The binder covered a mostly hydrophobic patch on the strands of lipid A deacylase from Betaproteobacteria, where phenylalanines, a leucine and an isoleucine lay beside an aspartate and a lysine-bearing loop. All structures, and all gains or losses in binding, were computed rather than measured.

Target sequence: MDKNIAASFAAAAMLAAAQPAGAVDGVSFEIGTGDATDMARAGVQWKWKSRWFDTGNWHLGGYWELSAGYWKGNGSAGGNTSLVDLGLTPVFRLQQTSLSSVSPYLEAAIGFHYLSRKRIHSGKSFGTNFNFGDHIGAGIRFGDRGRYDLGVRVQHLSNGGIKDPNPGIEFAQLRFQVHFD

Starting binder, 68 residues: LKELVRAIKATIRAEAKAQGKPNSPETKELLDDLEIFAAAYKRKKELVGKAAAGTITPDEMQELIALF

The predicted pose of the binder on its target:
């Protein structure tokens, strides 16, 4: 499937799914590498209003992230190509509640991803365009009211074995976000 | 989840029709794959919820591991 066609399909679907969310609460950029593949991703976020397990010092909250990513294979065995990765991910974040200084967090997610191609290089072909995007991450918020967010993620993408082949791919990622009031 | 899947299906069908391929094998495969993946996504979320709540059974834990 052509990249432009896949981007149109997933972008339209993600915009339709995001309609109840309202105004965007942040924008992010991340870069990463793993399994002979480099990637970049841009995202927009909508924060959930609910908080859980609020101790006064920490709370569990979360956000929806709508993302567009780009992967480029760089394996020595050849077959290297590129693809667009469109994702919609509910992220659960355990956040230090005070944002008056440097405020750490941990997060975890199970994302819904569409890959515009099923292959990134000779060693990684996927049976489906639809894949989970699971990650754990940690980072800090800082600046005025925690405006800035710098973090790391480890992400595993696979189709969960629903269709062969399913080799999985892992990325280590560095992420930066600007939070809007 | 169900609204997302409906929107993605509608988008897939609309793009296939615009390209003169509304009933192509490629379009059908994509729609079928979406259905199977959406069901797996729903099940994985359910099992993760059970694990977090401490109500997951050993068989369910094995099922969850297989979805990674």
């Amino acid at each position: 499937m052509d990249k432009n066609i896949a981007a149109s399909f997933a972008a339209a679907a993600m915009l339709a799914a995001a309609q109840p969310a309202g105004a965007v609460d942040g924008v992010s950029f991340e870069i990463g590498t793993g399994d002979a593949t480099d990637m970049a991703r841009a995202g927009v976020q909508w924060k959930w209003k609910s908080r859980w397990f609020d101790t006064g010092n920490w709370h569990l909250g979360g956000y929806w992230e709508l993302s567009a990513g780009y992967w480029k294979g760089n394996g020595s065995a050849g077959g290297n190509t590129s693809l667009v990765d469109l994702g919609l991910t509910p992220v659960f974040r355990l956040q230090q509640t005070s944002l008056s200084s440097v405020s750490p967090y941990l997060e975890a997610a199970i994302g819904f991803h569409y890959l515009s191609r099923k292959r990134i290089h000779s060693g990684k072909s996927f049976g489906t365009n639809f894949n989970f995007g699971d990650h754990i991450g940690a980072g800090i918020r800082f600046g005025d009211r925690g405006r800035y967010d710098l973090g790391v993620r480890v992400q595993h993408l696979s189709n969960g074995g629903i269709k062969d082949p399913n080799p999985g791919i892992e990325f280590a990622q560095l992420r930066f976000q600007v939070h809007f009031d | 989840l169900k609204e997302l899947v409906r929107a993605i299906k509608a988008t897939i069908r609309a793009e296939a029709k615009a390209q003169g391929k509304p009933n192509s094998p490629e379009t059908k495969e994509l729609l079928d794959d979406l259905e199977i993946f959406a069901a797996a996504y729903k099940r994985k979320k359910e099992l993760v919820g059970k694990a977090a709540a401490g109500t997951i059974t050993p068989d369910e834990m094995q099922e969850l591991i297989a979805l990674f």

The second of the binder's three helices supplied most of the interface. Each trial was made on the best design so far, called the reference, and only improvements were carried forward.

## Trial 1: positions 29 and 68

Once E to Y at position 29 and F to R at position 68 were introduced, predicted binding became far weaker. In helix 2, position 29 gave up its salt bridge to target K163. At the C terminus, packing against target D134 was exchanged for a backbone hydrogen bond to G160. Either loss could have been responsible.

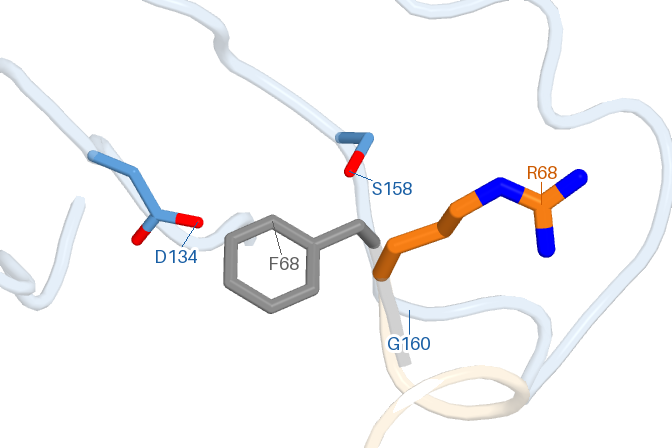
F to R at position 68, with the old side chain gray, the new one orange and target D134, S158 and G160 blue. In every panel, a dashed line is a polar contact in that particular model; only those that persist from model to model count as bonds in the text.

## Trial 2: position 4

Carrying L to I at position 4, the binder was predicted to attach about as firmly as the reference. This helix 1 residue still met target L88 but traded F112 for A16. One hydrophobic contact apparently compensated for another, and leucine stayed.

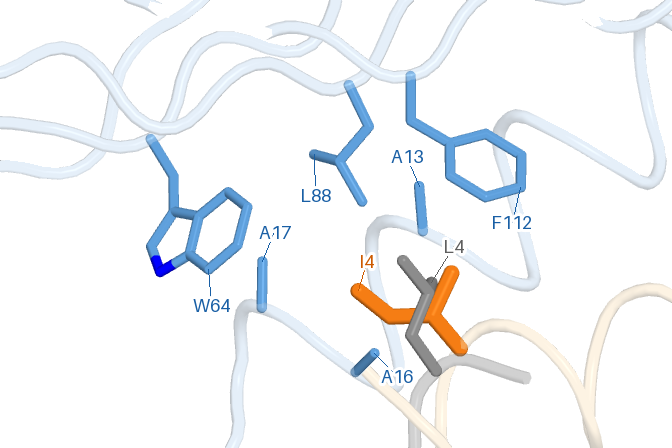
L to I at position 4, with target A13, A16, A17, W64, L88 and F112.

## Trial 3: positions 44 and 67

Set against the reference, the variant with K to I at position 44 and L to F at position 67 showed far inferior predicted binding. It could not be placed reliably on the target. Binder K44, in helix 2, had rested against target I110 and F132 while pairing with D134, a salt bridge that isoleucine cannot form. The bulkier residue in helix 3 may also have contributed.

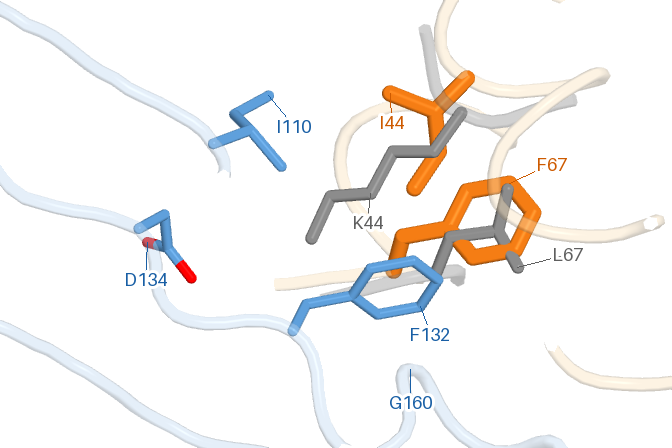
K to I at position 44 and L to F at position 67, with target I110, F132, D134 and G160.

## Trial 4: position 67

For L to A at position 67, predicted affinity was severely compromised. Both side chains only grazed target F132, S158 and G160, so the contacts did not explain the loss. Leucine may have helped hold helix 3 against the rest of the binder.

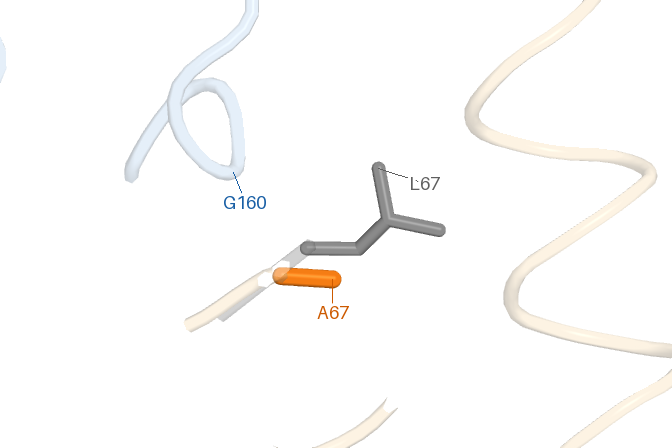
L to A at position 67, with target G160.

## Trial 5: positions 19 and 34

When the binder carried Q to M at position 19 and L to I at position 34, its computed affinity fell. Position 19, in helix 1, remained off the interface, while position 34 kept target F130 and added F112. A beta-branched residue may have suited helix 2 less well despite the added contact, although the substitutions were not separated.

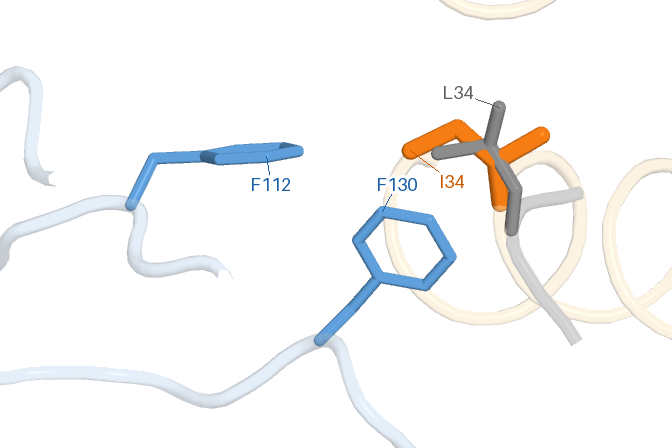
L to I at position 34, with target F112 and F130.

## Trial 6: position 40

The variant with A to I at position 40 was predicted to engage the target far less strongly than the reference did. The alanine, in helix 2, had lightly touched target F132 and I162, and with isoleucine no dependable bound arrangement emerged. There was probably too little room for a branched side chain.

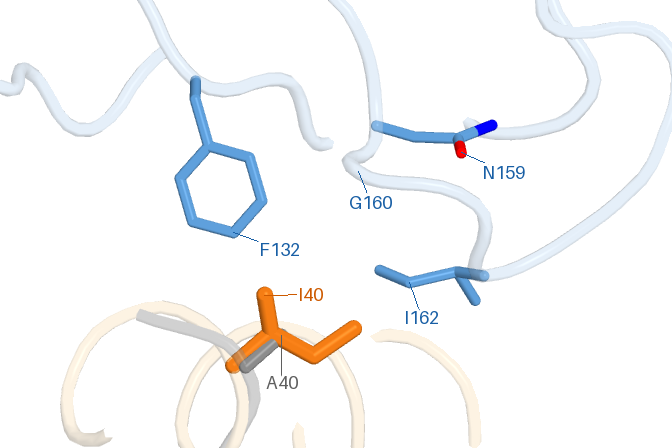
A to I at position 40, with target F132, N159, G160 and I162.

## Trial 7: positions 8 and 36

With I to E at position 8 and I to L at position 36, the design became a far weaker binder in the model. Its placement was uncertain, whereas the original isoleucines had met target F130 and I162, respectively. A carboxylate on helix 1 facing aromatic surface was the likelier cause, since burying an unpaired charge is costly.

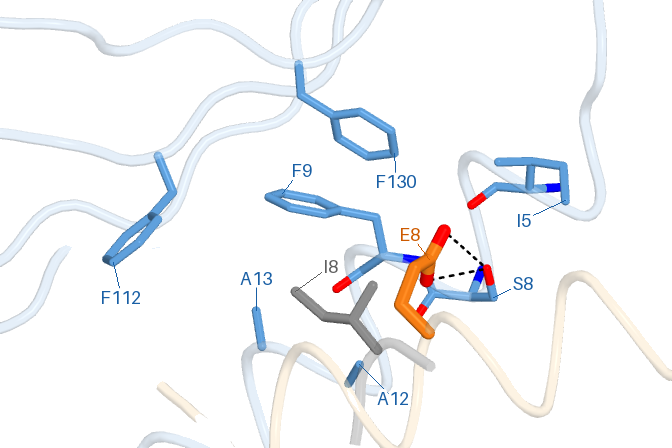
I to E at position 8, with target residues including F9, F112 and F130.

## Trial 8: positions 36 and 45

Carrying I to L at position 36 and K to W at position 45, the binder was expected to attach more firmly, and it became the reference. In helix 2, K45 had made no lasting contact, but tryptophan reached target P90, F92 and I110, displacing or replacing binder V48 at I110. Binder L36 only brushed target I162. The broad indole ring on nonpolar surface plausibly supplied the gain, though it was never tested alone.

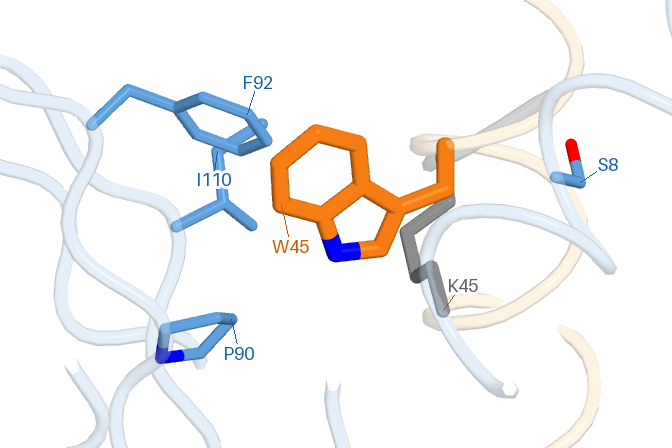
K to W at position 45, with target S8, P90, F92 and I110 and the old binder laid onto the new pose.

## Trial 9: positions 34 and 67

The variant with L to P at position 34 and L to F at position 67 was compared with the reference, and its modelled binding was far inferior. No trustworthy complex was obtained. Proline, lacking an amide hydrogen, probably disrupted helix 2 where leucine had met target F130. Phenylalanine at position 67 had also appeared in trial 3 and could have shared the blame.

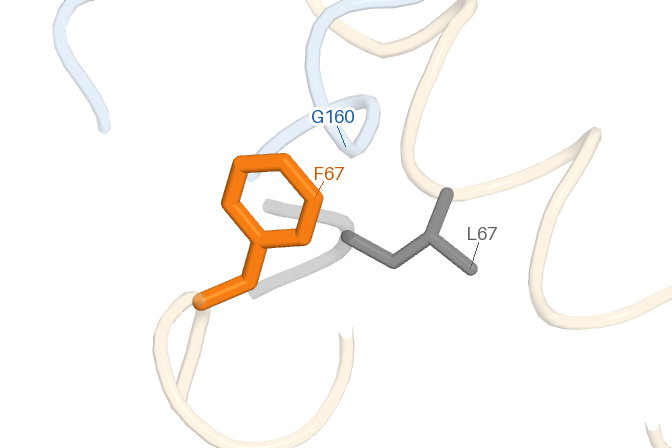
L to F at position 67, with target G160 and the variant laid onto the earlier pose.

## Trial 10: positions 36 and 50

Computed affinity was compromised by L to Y at position 36 together with K to G at position 50. Tyrosine skimmed target I162 much as leucine had, and binder L30 lost target N129. Position 50 made no steady contact, but flexible glycine may have loosened helix 2.

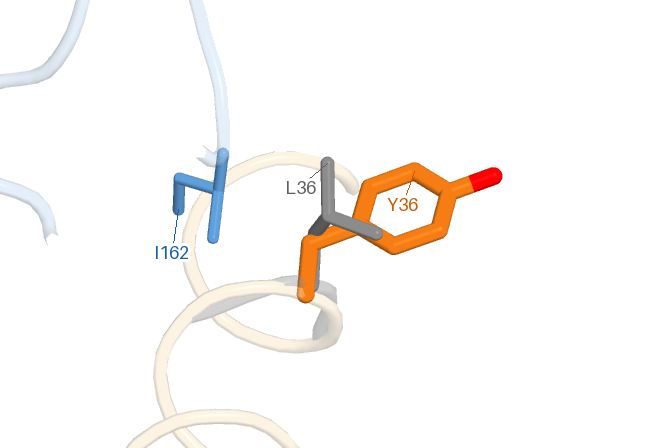
L to Y at position 36, with target I162 and the old binder laid onto the new pose.

## Trial 11: positions 50 and 67

When the binder carried K to S at position 50 and L to R at position 67, its predicted affinity dropped. Serine stayed clear of the target, and arginine merely added I162 to leucine's glancing target contacts. The cause may have lain within the binder, as serine favors helices less than lysine and arginine is a poor substitute in hydrophobic packing.

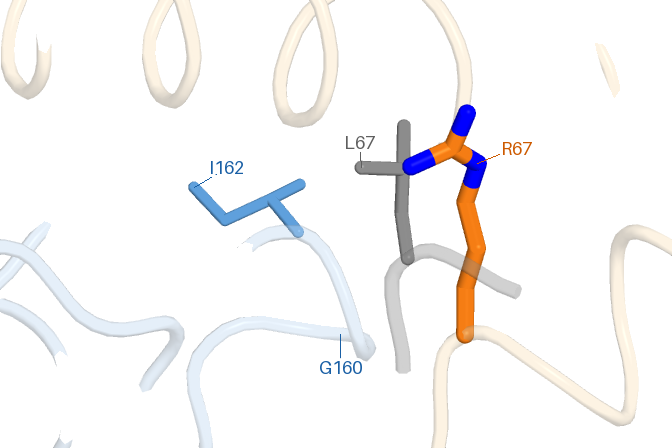
L to R at position 67, with target G160 and I162.

## Trial 12: positions 52 and 66

The variant with A to L at position 52 and A to S at position 66 was modelled as engaging about as strongly as the reference, and was not retained. Position 52, in helix 2, remained out of contact. Position 66, in helix 3, only brushed the target loop around G160, apparently leaving little to gain or lose.

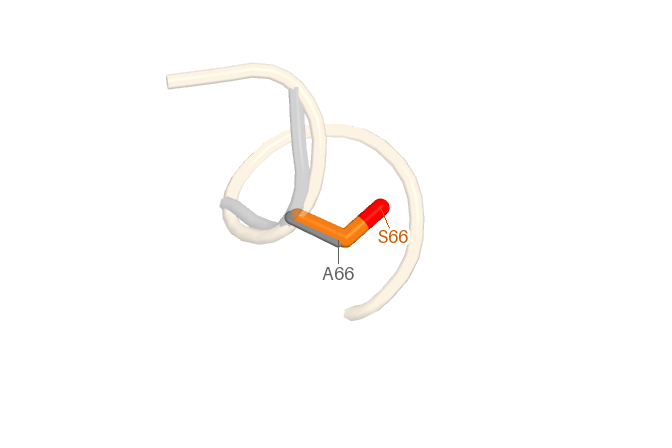
A to S at position 66, with the old binder laid onto the new pose and no target residue close enough to draw.

## Trial 13: positions 15 and 22

Once E to Y at position 15 and P to E at position 22 were introduced, predicted binding became tighter, and both were kept. Neither site, in helix 1 and the following loop respectively, held a steady target contact before or after. Binder L34 gained target F112, but the contacts otherwise left the improvement unexplained.

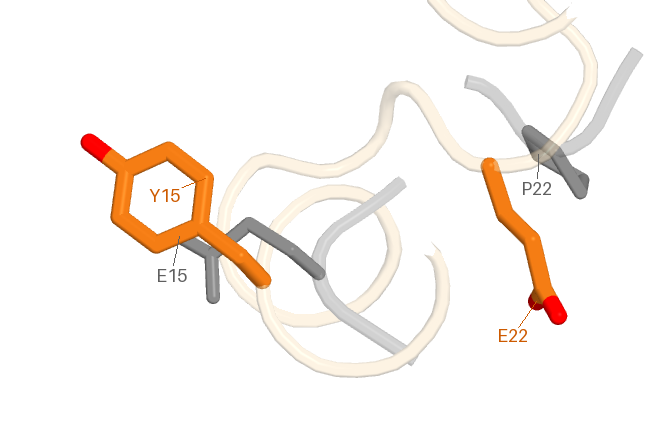
E to Y at position 15 and P to E at position 22, with no target residue close enough to draw.

## Trial 14: position 1

Carrying L to S at position 1, the binder was predicted to attach more firmly and became the reference. Leucine's contact with target F112 disappeared without replacement, so packing did not account for the gain. A small polar residue may have better suited the flexible N terminus.

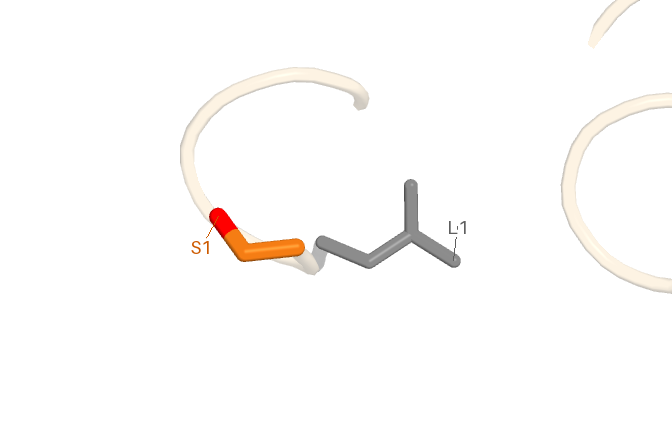
L to S at position 1, with the old binder laid onto the new pose and no target residue close enough to draw.

## Trial 15: positions 8 and 66

Set against the reference, the variant with I to F at position 8 and A to G at position 66 was nearly indistinguishable in computed binding, and was not kept. Phenylalanine settled against target F9 and F112, where isoleucine had only grazed F112, while glycine still brushed G160. The loss of binder L4's contact with target L88, or glycine's flexibility, may have offset any benefit.

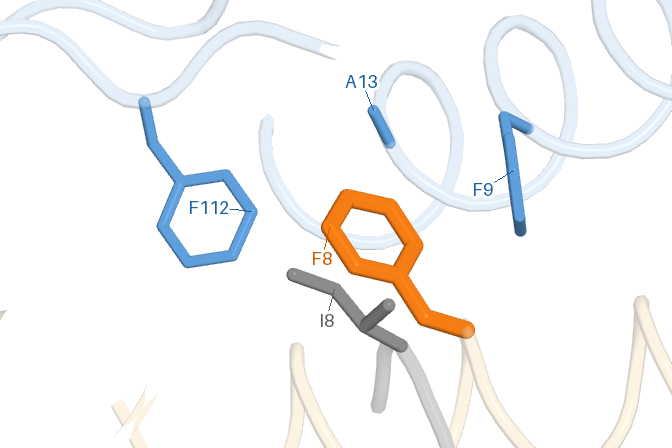
I to F at position 8, with target F9, A13 and F112.

## Trial 16: positions 21 and 44

For K to R at position 21 with K to Y at position 44, predicted affinity was compromised. Loop position 21 stayed off the target. Tyrosine hydrogen-bonded to the backbone of target I110 but lost F132 and the D134 salt bridge. The binder shifted, and its Y41 lost its own hydrogen bond to I110. New packing by binder W45 and V48 apparently did not compensate.

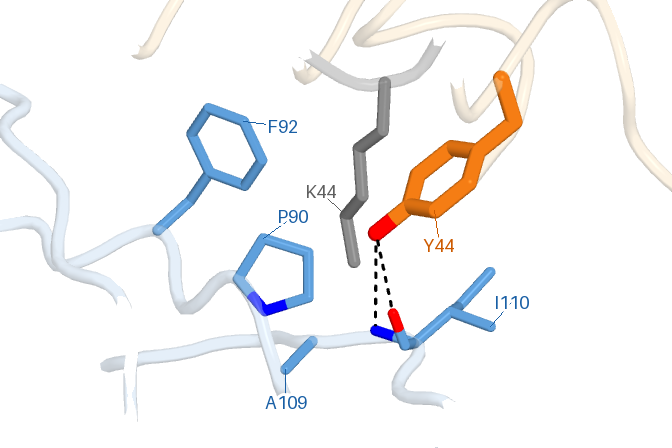
K to Y at position 44, with target P90, F92, A109 and I110 and the old binder laid onto the new pose.

## The resulting design

The best design came from trial 14, with predicted binding far better than at the start. Its new residues were S1, Y15, E22, L36 and W45.

Final sequence: SKELVRAIKATIRAYAKAQGKENSPETKELLDDLELFAAAYKRKWELVGKAAAGTITPDEMQELIALF

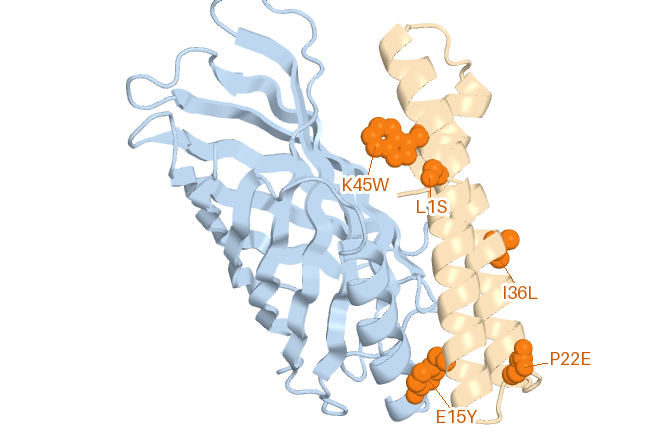
The final complex, with the target pale blue, the binder pale orange and the changed side chains as orange spheres.

Its interface was modelled with confidence. Here binder Y15 lay against target N4 and S8 and hydrogen-bonded to the N4 backbone, contacts not seen in trial 13.

The predictions favored aromatic side chains along helix 2: F37 among target F112, F130 and F132, Y41 bonded to the I110 backbone, and W45 on P90, F92 and I110. Binder leucines 4, 30, 34 and 36 extended this hydrophobic face. Complementary charges bordered it, with binder K44 meeting target D134, and binder E29 and D33 meeting target K163. The predictions also favored a small residue at position 40 and leucine at 67, despite their slight contacts. Less certainly, because the substitutions came in pairs, they argued against breaking the salt bridges, placing a negative charge at position 8, or putting proline or glycine into helix 2.